A tyrosine in a loop of the target gives this site its character: its aromatic ring meets residues from two different helices of the binder. Acidic residues and a patch of nonpolar ones lie close by. The target is an SMI1/KNR4 family protein from Paenibacillus, and the binder is a 66-residue minibinder.

Target sequence: MNESLKRNINKLKTQLASNPDSILIGQIHDGNPQPEMEDKNGALAEYTQFLQECDGASFGEIILFPVRELSRNQFYVETLAGGTETWLFIGHILYEPLVINKTDGKVYMFYGDEPVDWPEECFGSFDHFLMDYAFGKKYLDLVPVDLEDGWVRLIRELDGWTTRLPY

Starting binder sequence: MSEKKRKRYERYKRLGLYVAALYEYYLETGSEDEEEFRRVLREKFGVPEEDIENVLLFTMLAIQAR

Backbone model:
């Protein structure tokens, strides 16, 4: 995992721990030193390294499953074109499923009940998904909140996040 | 707000209501039958076709978390 991401995760853990109301904003669980993950081609390497730092989280409205829940949740991707050989169901955002493509290691989101087509959004690599969406300005593109949102207020203080927006 | 973001927000609100309704049906009947759930969503709750599989998915996730 990128060292900047590790620093940001640790900063968020500290900030959330110091606020009694933080459970309504986010939750970051302890890392799993040996996450059980089948990864034949290395496409899940960034995700596996993330689980070593954080095994399950809610980053505002972005929900990521702990590794122990992954197996029971994969019934969803069995219905998709490519099935479990292609997709790993890792969480969700506002009732939309969030998956990793096991071939390219990129994070995607599906919408609606037309799963045989290509997913509607690609968020790039897992580290880019964290940097740009979970911990970055593009969170505002996914979640219908403004700059006063509790999670947005936390991530605005992270290294690498800039206030390029006027307000 | 972009048209896409506004549509996502409206879908989010709508899906939340549908999941709650189907979960209540599960609690009242004890049923976990997916085809029965799809029929109930279509016929009883009037859920649009494009929402049915997401509502089913998130209801099943909630049931498994019990």
């Amino acid at each position: 995992m990128n060292e900047s991401l590790k620093r940001n995760i640790n900063k968020l853990k500290t900030q959330l721990a110091s606020n009694p109301d933080s459970i309504l904003i986010g939750q970051i669980h302890d890392g799993n030193p040996q996450p059980e993950m089948e990864d034949k081609n290395g496409a899940l390497a960034e995700y596996t390294q993330f689980l070593q730092e954080c095994d399950g989280a809610s980053f505002g409205e972005i929900i990521l499953f702990p590794v122990r829940e992954l197996s029971r949740n994969q019934f969803y991707v069995e219905t998709l074109a490519g099935g479990t050989e292609t997709w790993l169901f890792i969480g969700h955002i506002l009732y939309e499923p969030l998956v990793i493509n096991k071939t390219d290691g990129k994070v995607y989101m599906f919408y609606g009940d037309e799963p045989v087509d290509w997913p509607e959004e690609c968020f790039g690599s897992f580290d880019h998904f964290l940097m740009d969406y979970a911990f970055g300005k593009k969170y505002l593109d996914l979640v219908p909140v403004d700059l006063e949102d509790g999670w947005v207020r936390l991530i605005r203080e992270l290294d690498g996040w800039t206030t390029r927006l006027p307000y | 707000m972009s048209e896409k973001k506004r549509k996502r927000y409206e879908r989010y609100k709508r899906l939340g209501l549908y999941v709650a309704a189907l979960y209540e049906y599960y609690l009242e009947t004890g049923s976990e039958d997916e085809e029965e759930f799809r029929r109930v969503l279509r016929e009883k709750f009037g859920v649009p076709e494009e929402d049915i599989e997401n509502v089913l998915l998130f209801t099943m996730l909630a049931i498994q978390a019990r």

Structures and binding effects alike are computed, the effects taken from how a structure prediction model scores the interface; nothing here is measured.

The tyrosine is the target's Y95. In the starting model, binder residues Y12, L15 and V19 on helix 1 and F58 on helix 3 rest against it. Helix 1 also carries R8 and R11, which face target acids, while L57, M60 and L61 on helix 3 cover the target's F75 and its neighbors. The starting design is the first incumbent.

## Trial 1: positions 5, 8 and 12

Identify the impact of K5A + R8Y + Y12K on the binding strength of this binder.

Prediction: Binding strength is about unchanged, and the incumbent stays.

All three edits are on helix 1. K5 loses its hydrogen bond to the L140 backbone, and R8 gives up its salt bridge with E121 and its hydrogen bonds to Y111 and the D141 backbone. In return, Y8 lies against L94, V143 and P144, while K12 leaves Y95 but pairs with E61. Perhaps the new contacts offset the lost ones.

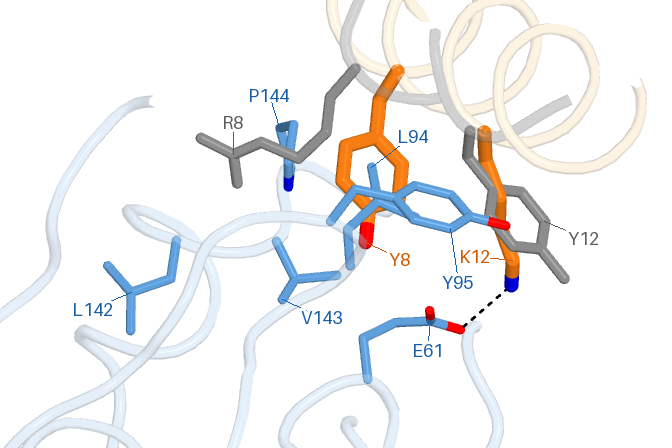
Close-up of R8Y and Y12K, old side chains gray, new ones orange, and target residues E61, L94, Y95, L142, V143 and P144 blue. Dashes in these pictures mark polar contacts in a single prediction; the discussion ignores those that don't recur across predictions.

## Trial 2: positions 19 and 64

Would you please tell me where the V19I + Q64I mutant stands relative to the incumbent in terms of binding the target?

Prediction: Ahead of the incumbent; both edits carry forward.

I19 on helix 1 keeps V19's contact with Y95. On helix 3, Q64 touches F75, and I64 touches both F75 and R72. A nonpolar side chain plausibly suits F75 better than a polar one, though the two edits are not separated.

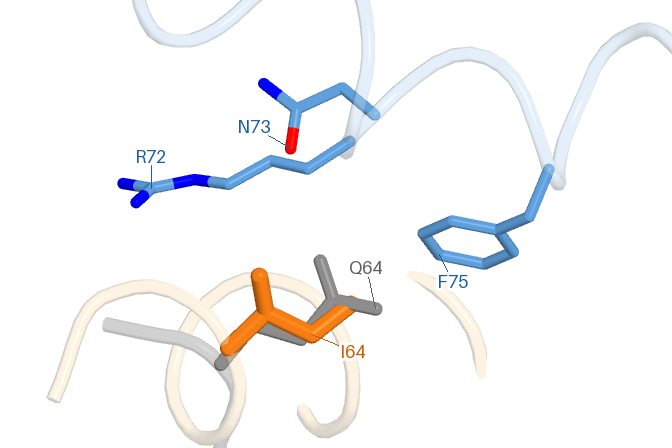
Close-up of Q64I with target residues R72, N73 and F75.

## Trial 3: positions 8 and 65

Would R8F + A65G be a step backward for this binder?

Prediction: Yes, binding worsens by a large margin, and the incumbent stays.

R8 pairs with E121 and hydrogen-bonds to the L142 backbone. F8 has neither link, resting instead on L94, E96, M109 and W118. G65, on helix 3, only grazes R72, as A65 does. The likely cost is the lost charge, since phenylalanine cannot answer an acid.

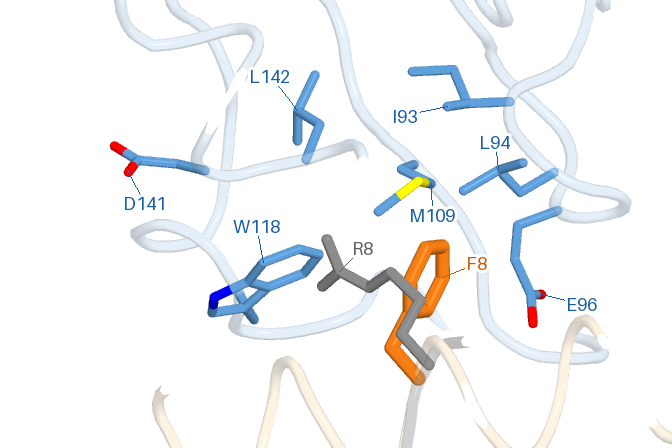
Close-up of R8F with target residues I93, L94, E96, M109, W118, D141 and L142.

## Trial 4: positions 12, 54 and 61

What does Y12F + N54R + L61V do to binding?

Prediction: It strengthens binding, and all three edits carry forward.

F12 keeps Y12's contacts with L94 and Y95. On helix 3, N54 bonds to E96 and the Y95 backbone; R54 bonds to the backbones of Y95 and G112. V61 gives up N73 and F75, gains F65 and keeps F89. Nearby, F58 now reaches F89 and P97, and R11 swaps E96 for D113. A positive charge at 54 plausibly suits this acidic neighborhood, but the trial cannot single it out.

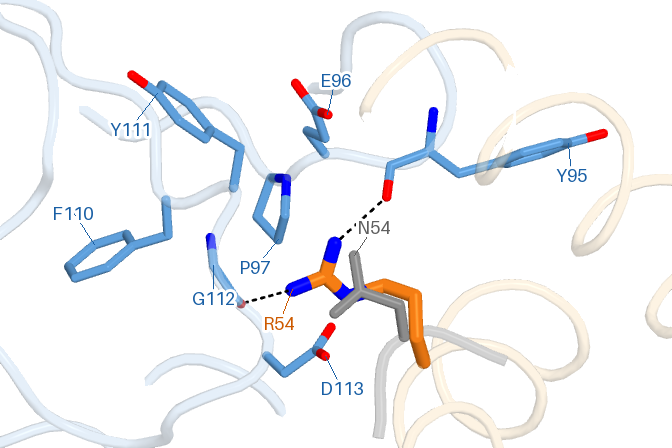
Close-up of N54R with target residues Y95, E96, P97, F110, Y111, G112 and D113.

## Trial 5: positions 8, 16 and 54

Identify the impact of R8D + G16L + R54Y on the binding strength of this binder.

Prediction: Binding strength decreases sharply, and the incumbent stays.

In the incumbent, R8 now pairs with E96, touches Y111 and bonds to the L142 backbone; R54 bonds to the backbones of Y95 and G112, and G16 lies at the edge of Y95. The mutant's predicted pose is too uncertain to read new contacts. D8 would put a negative charge where R8 meets E96, a likely source of repulsion.

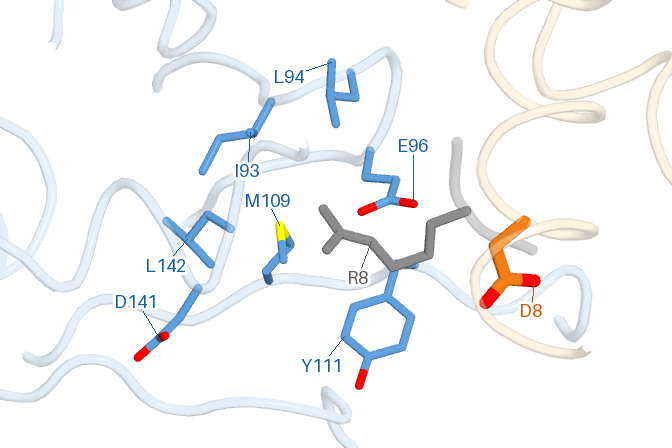
Close-up of R8D, the mutant laid onto the earlier design's pose, with target residues I93, L94, E96, M109, Y111, D141 and L142.

## Trial 6: positions 8, 11 and 60

Would you please tell me where the R8K + R11P + M60I mutant stands relative to the incumbent in terms of binding the target?

Prediction: Far behind the incumbent, which stays.

At stake are R8's links to E96 and the L142 backbone, R11's salt bridge with D113, and M60's contact with F75. Again the model offers no dependable pose. K8 keeps the positive charge, so charge at 8 is not the obvious culprit; P11 may be, because proline tends to disrupt a helix.

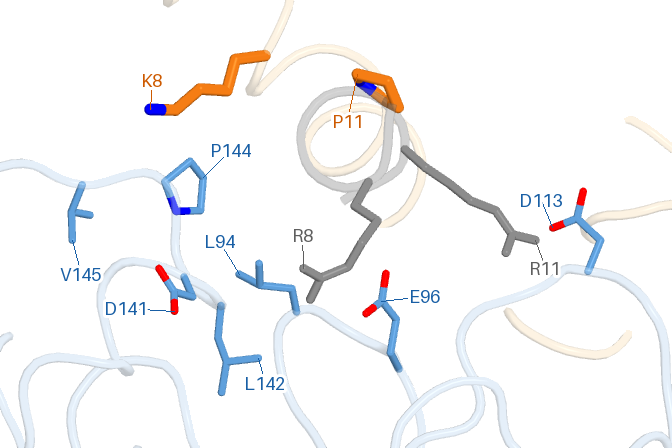
Close-up of R8K and R11P, the mutant laid onto the earlier design's pose, with target residues L94, E96, D113, D141, L142, P144 and V145.

## Trial 7: positions 8, 11 and 64

Would R8N + R11Q + I64M be a step backward for this binder?

Prediction: Yes, binding worsens greatly, and the incumbent stays.

N8 has only a slight contact with Y111, and Q11 only a slight one with E96, so the salt bridges to E96 and D113 are both gone. M64 keeps R72 and F75, adds a hydrogen bond from its own backbone to R72, and loses E69 and N73. Two neutral side chains facing acids probably explain much of the drop.

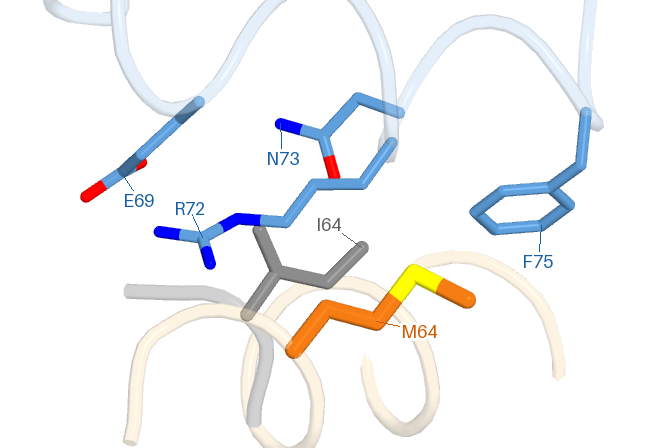
Close-up of I64M with target residues E69, R72, N73 and F75.

## Trial 8: positions 54, 58 and 61

What does R54N + F58H + V61L do to binding?

Prediction: It weakens binding severely, and the incumbent stays.

N54 keeps the Y95 backbone bond and gains E96, but loses G112. L61 trades F65 for N73 and F75. H58 holds H92 and Y95 and bonds to the Y95 backbone, yet loses F89 and P97. Histidine is more polar than phenylalanine, which may suit that nonpolar pair poorly.

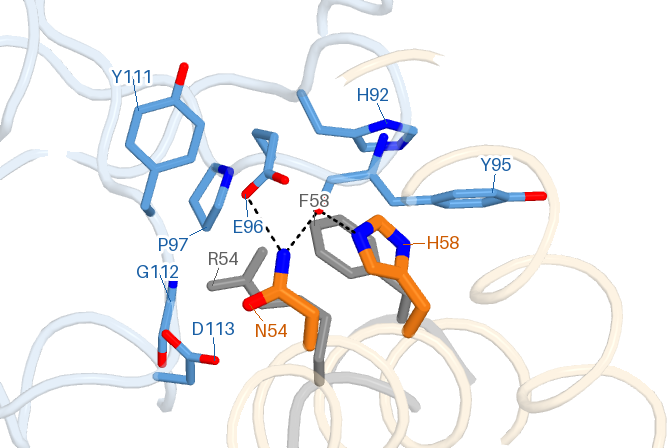
Close-up of R54N and F58H with target residues H92, Y95, E96, P97, Y111, G112 and D113.

## Trial 9: positions 8, 54 and 58

Identify the impact of R8M + R54Y + F58Y on the binding strength of this binder.

Prediction: Binding strength decreases, and the incumbent stays.

M8 touches L94, E96 and Y111 but cannot form R8's salt bridge. Y54 exchanges its backbone bonds for contact with P97 and G112. Y58 bonds to the Y95 backbone but loses F89 and P97, and R11 lets go of D113. K5 gains a bond to the D141 backbone. The loss of two positive charges near acids is a plausible cause.

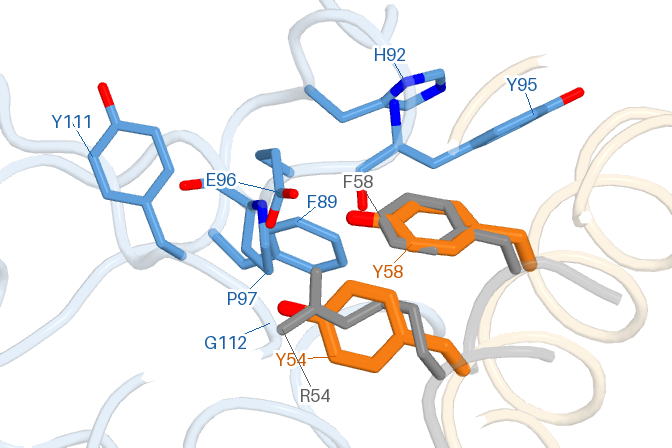
Close-up of R54Y and F58Y with target residues F89, H92, Y95, E96, P97, Y111 and G112.

## Trial 10: positions 57 and 64

Would you please tell me where the L57F + I64F mutant stands relative to the incumbent in terms of binding the target?

Prediction: Far behind the incumbent, which stays.

L57 touches F75 and Y76; F57 keeps Y76 and swaps F75 for F89. F64 retains R72 and F75 but loses E69 and N73. Around them, V61 loses F89 and F58 loses P97. Two bulky rings may be displacing neighbors that already fit.

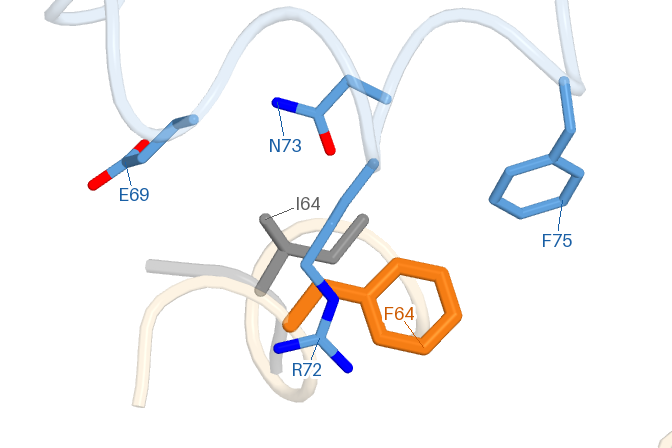
Close-up of I64F with target residues E69, R72, N73 and F75.

## Trial 11: positions 4, 5 and 11

Would K4I + K5L + R11E be a step backward for this binder?

Prediction: Yes, a large one, and the incumbent stays.

K4 makes only light contact with Y111 and E120, K5 bonds to the L140 backbone and rests on P144, and R11 pairs with D113. The mutant has no trustworthy pose to compare. E11 would set a negative charge near D113, so repulsion is a reasonable suspect.

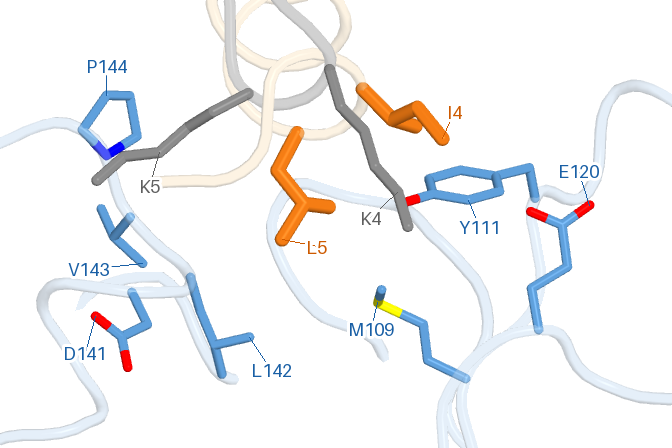
Close-up of K5L and K4I with target residues M109, Y111, E120, D141, L142, V143 and P144.

## Trial 12: positions 5, 16 and 64

What does K5A + G16S + I64N do to binding?

Prediction: It strengthens binding, and all three edits carry forward.

A5 loses the L140 backbone bond but rests on L142 and P144. S16 stays at the margin of Y95, like G16. N64 gives up E69 and F75; its side chain bonds to N73 and the R72 backbone, and its own backbone bonds to R72. A polar amide plausibly suits these polar partners, although the gain belongs to the whole set.

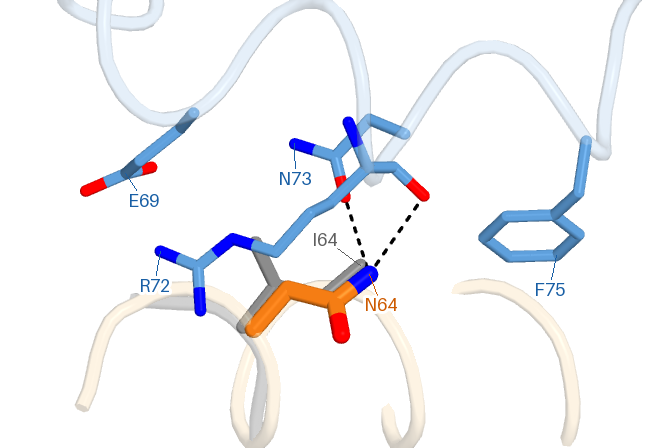
Close-up of I64N with target residues E69, R72, N73 and F75.

## Trial 13: positions 8 and 12

Identify the impact of R8Y + F12V on the binding strength of this binder.

Prediction: Binding strength decreases sharply, and the incumbent stays.

Y8 touches L94 and P144 but loses R8's salt bridge with E96 and its bond to the L142 backbone. V12 still meets L94 and Y95, and R11 shifts from D113 to E96. V12 also lacks an aromatic ring to set against Y95, which may add to the cost of the lost charge.

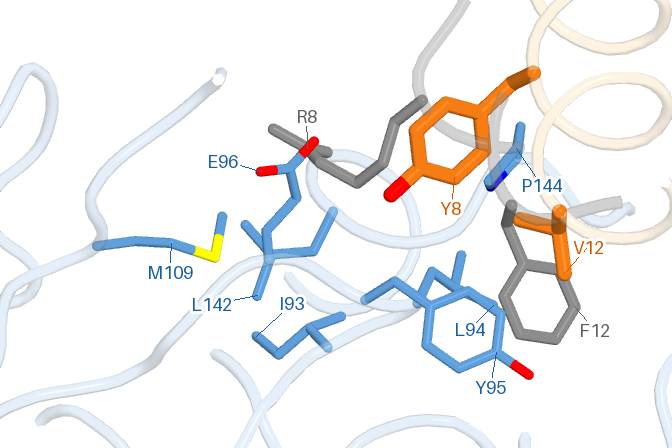
Close-up of R8Y and F12V with target residues I93, L94, Y95, E96, M109, L142 and P144.

## Trial 14: positions 12, 31 and 61

Would you please tell me where the F12Y + S31T + V61L mutant stands relative to the incumbent in terms of binding the target?

Prediction: Behind the incumbent, which stays.

Y12 keeps L94 and Y95, and loop residue 31 has no steady target contact either way. L61 trades F65 for F75, while L57 and F58 both lose F89 and F58 also loses P97. The larger leucine may be crowding its neighbors.

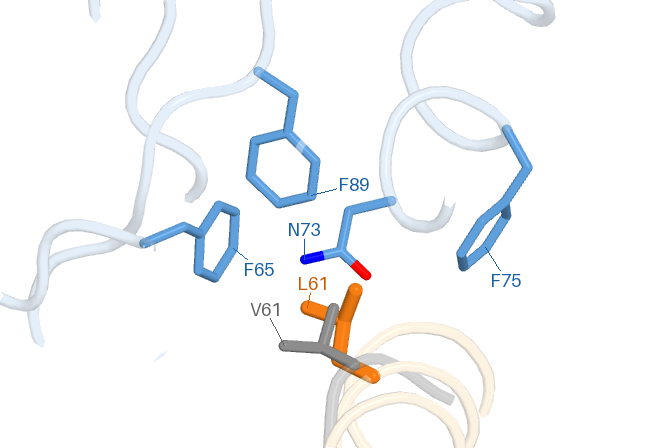
Close-up of V61L with target residues F65, N73, F75 and F89.

## Trial 15: positions 16 and 19

Would S16V + I19W be a step backward for this binder?

Prediction: Yes, binding worsens greatly, and the incumbent stays.

I19 rests firmly on Y95, whereas W19 has only a weak contact there. V16 remains marginal, and V61 loses N73. Tryptophan is probably too bulky for this spot.

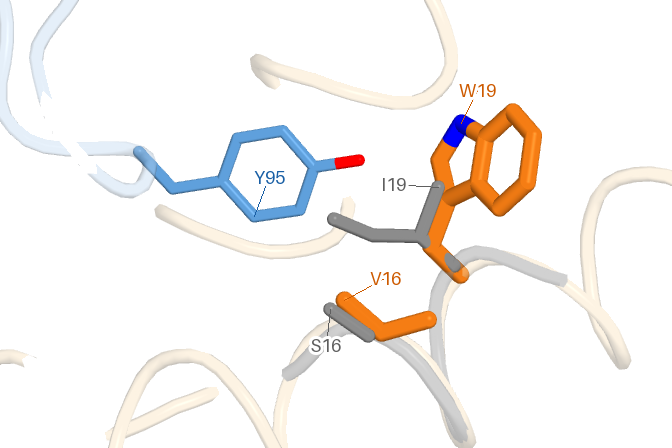
Close-up of I19W and S16V with target residue Y95.

## Trial 16: positions 5, 12 and 61

What does A5P + F12Y + V61L do to binding?

Prediction: It weakens binding severely, and the incumbent stays.

P5 keeps P144 and exchanges L142 for D141. Y12 and L61 behave as in trial 14, with the same losses at L57 and F58. That mutant falls less far, so P5 may add harm of its own, proline being a poor fit within a helix.

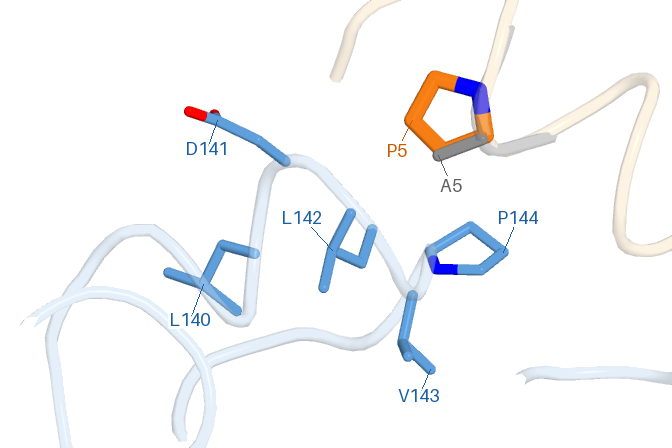
Close-up of A5P with target residues L140, D141, L142, V143 and P144.

## Trial 17: positions 8, 58 and 64

Identify the impact of R8I + F58L + N64Y on the binding strength of this binder.

Prediction: Binding strength decreases sharply, and the incumbent stays.

I8 gains contact with M109 but loses the salt bridge with E96. L58 keeps H92 and Y95 without F89 or P97. Y64 reaches F75, yet its side chain no longer bonds to N73 or the R72 backbone. Losing charge and polar bonds together likely outweighs the added nonpolar contact.

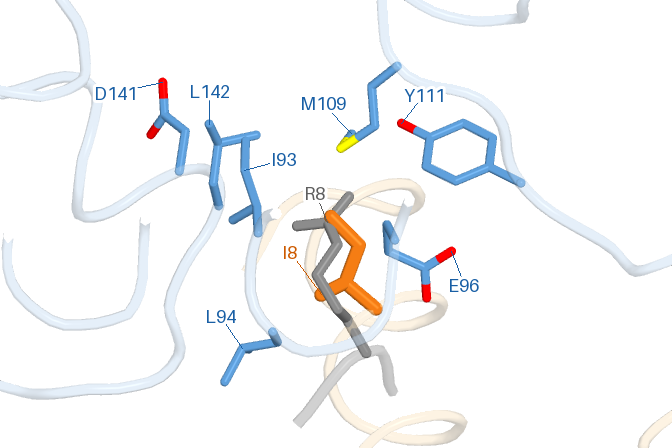
Close-up of R8I with target residues I93, L94, E96, M109, Y111, D141 and L142.

## Trial 18: positions 19, 57 and 58

Would you please tell me where the I19M + L57Y + F58L mutant stands relative to the incumbent in terms of binding the target?

Prediction: Far behind the incumbent, which stays.

I19 rests on Y95, L57 on F75, Y76 and F89, and F58 on F89, H92, Y95 and P97. With no reliable pose, the replacements' contacts are unknown. L58 would lack the aromatic ring that F58 offers this largely aromatic surface, one possible reason.

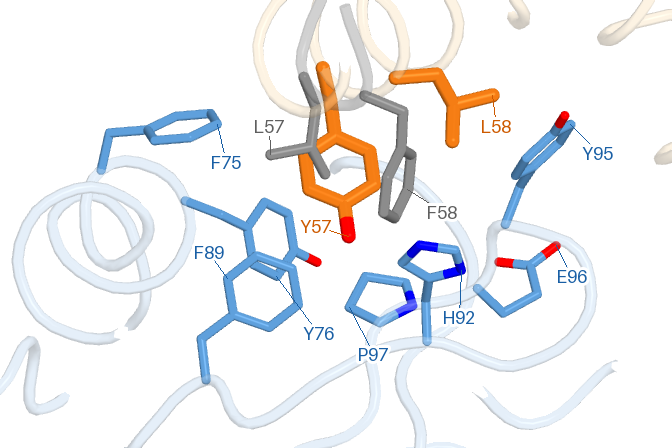
Close-up of L57Y and F58L with target residues F75, Y76, F89, H92, Y95, E96 and P97.

## What this target wants from a binder

The best design overall is the trial 12 mutant, predicted to bind far better than the start. It combines K5A, Y12F, G16S, V19I, N54R, L61V and Q64N.

Final binder sequence: MSEKARKRYERFKRLSLYIAALYEYYLETGSEDEEEFRRVLREKFGVPEEDIERVLLFTMVAINAR

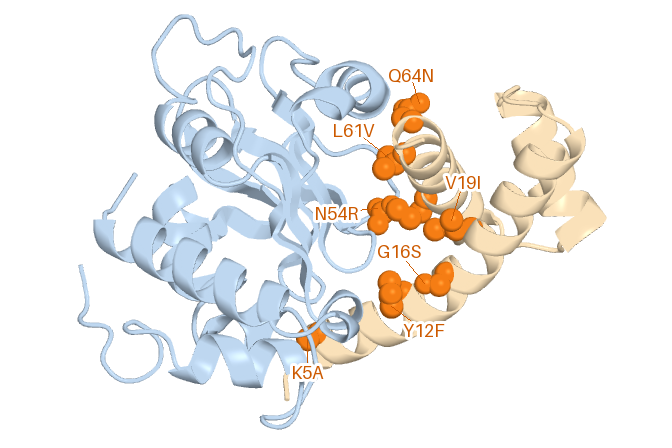
The whole final complex, target pale blue and binder pale orange, with the side chains that differ from the start as orange spheres.

The predictions favor arginine at 8 and 11, facing E96 and D113. Replacements at 8 usually accompany losses, though R8Y sits in the level mutant of trial 1. Proline, glutamine and glutamate at 11 all appear in mutants that fall far. R54 also suits the acidic side, bonding to the Y95 and G112 backbones and, in the final model, pairing with D113.

Around Y95, the predictions favor nonpolar side chains: F12, L15, I19 and F58. Histidine, tyrosine and leucine at 58 all come with losses, as does tryptophan at 19. Whether F12 beats tyrosine is unresolved, because the two make the same contacts and were never compared alone.

L57, M60 and V61 cover the nonpolar patch around F75 and F89, where added bulk at 57 or 61 is a risk. At 64, both isoleucine and asparagine appear in improved mutants, with asparagine in the best; methionine, phenylalanine and tyrosine appear only in weaker ones. Position 5 tolerates lysine or alanine, but proline looks unwise there. Since every trial joins several edits, these are preferences to test one at a time, not settled rules.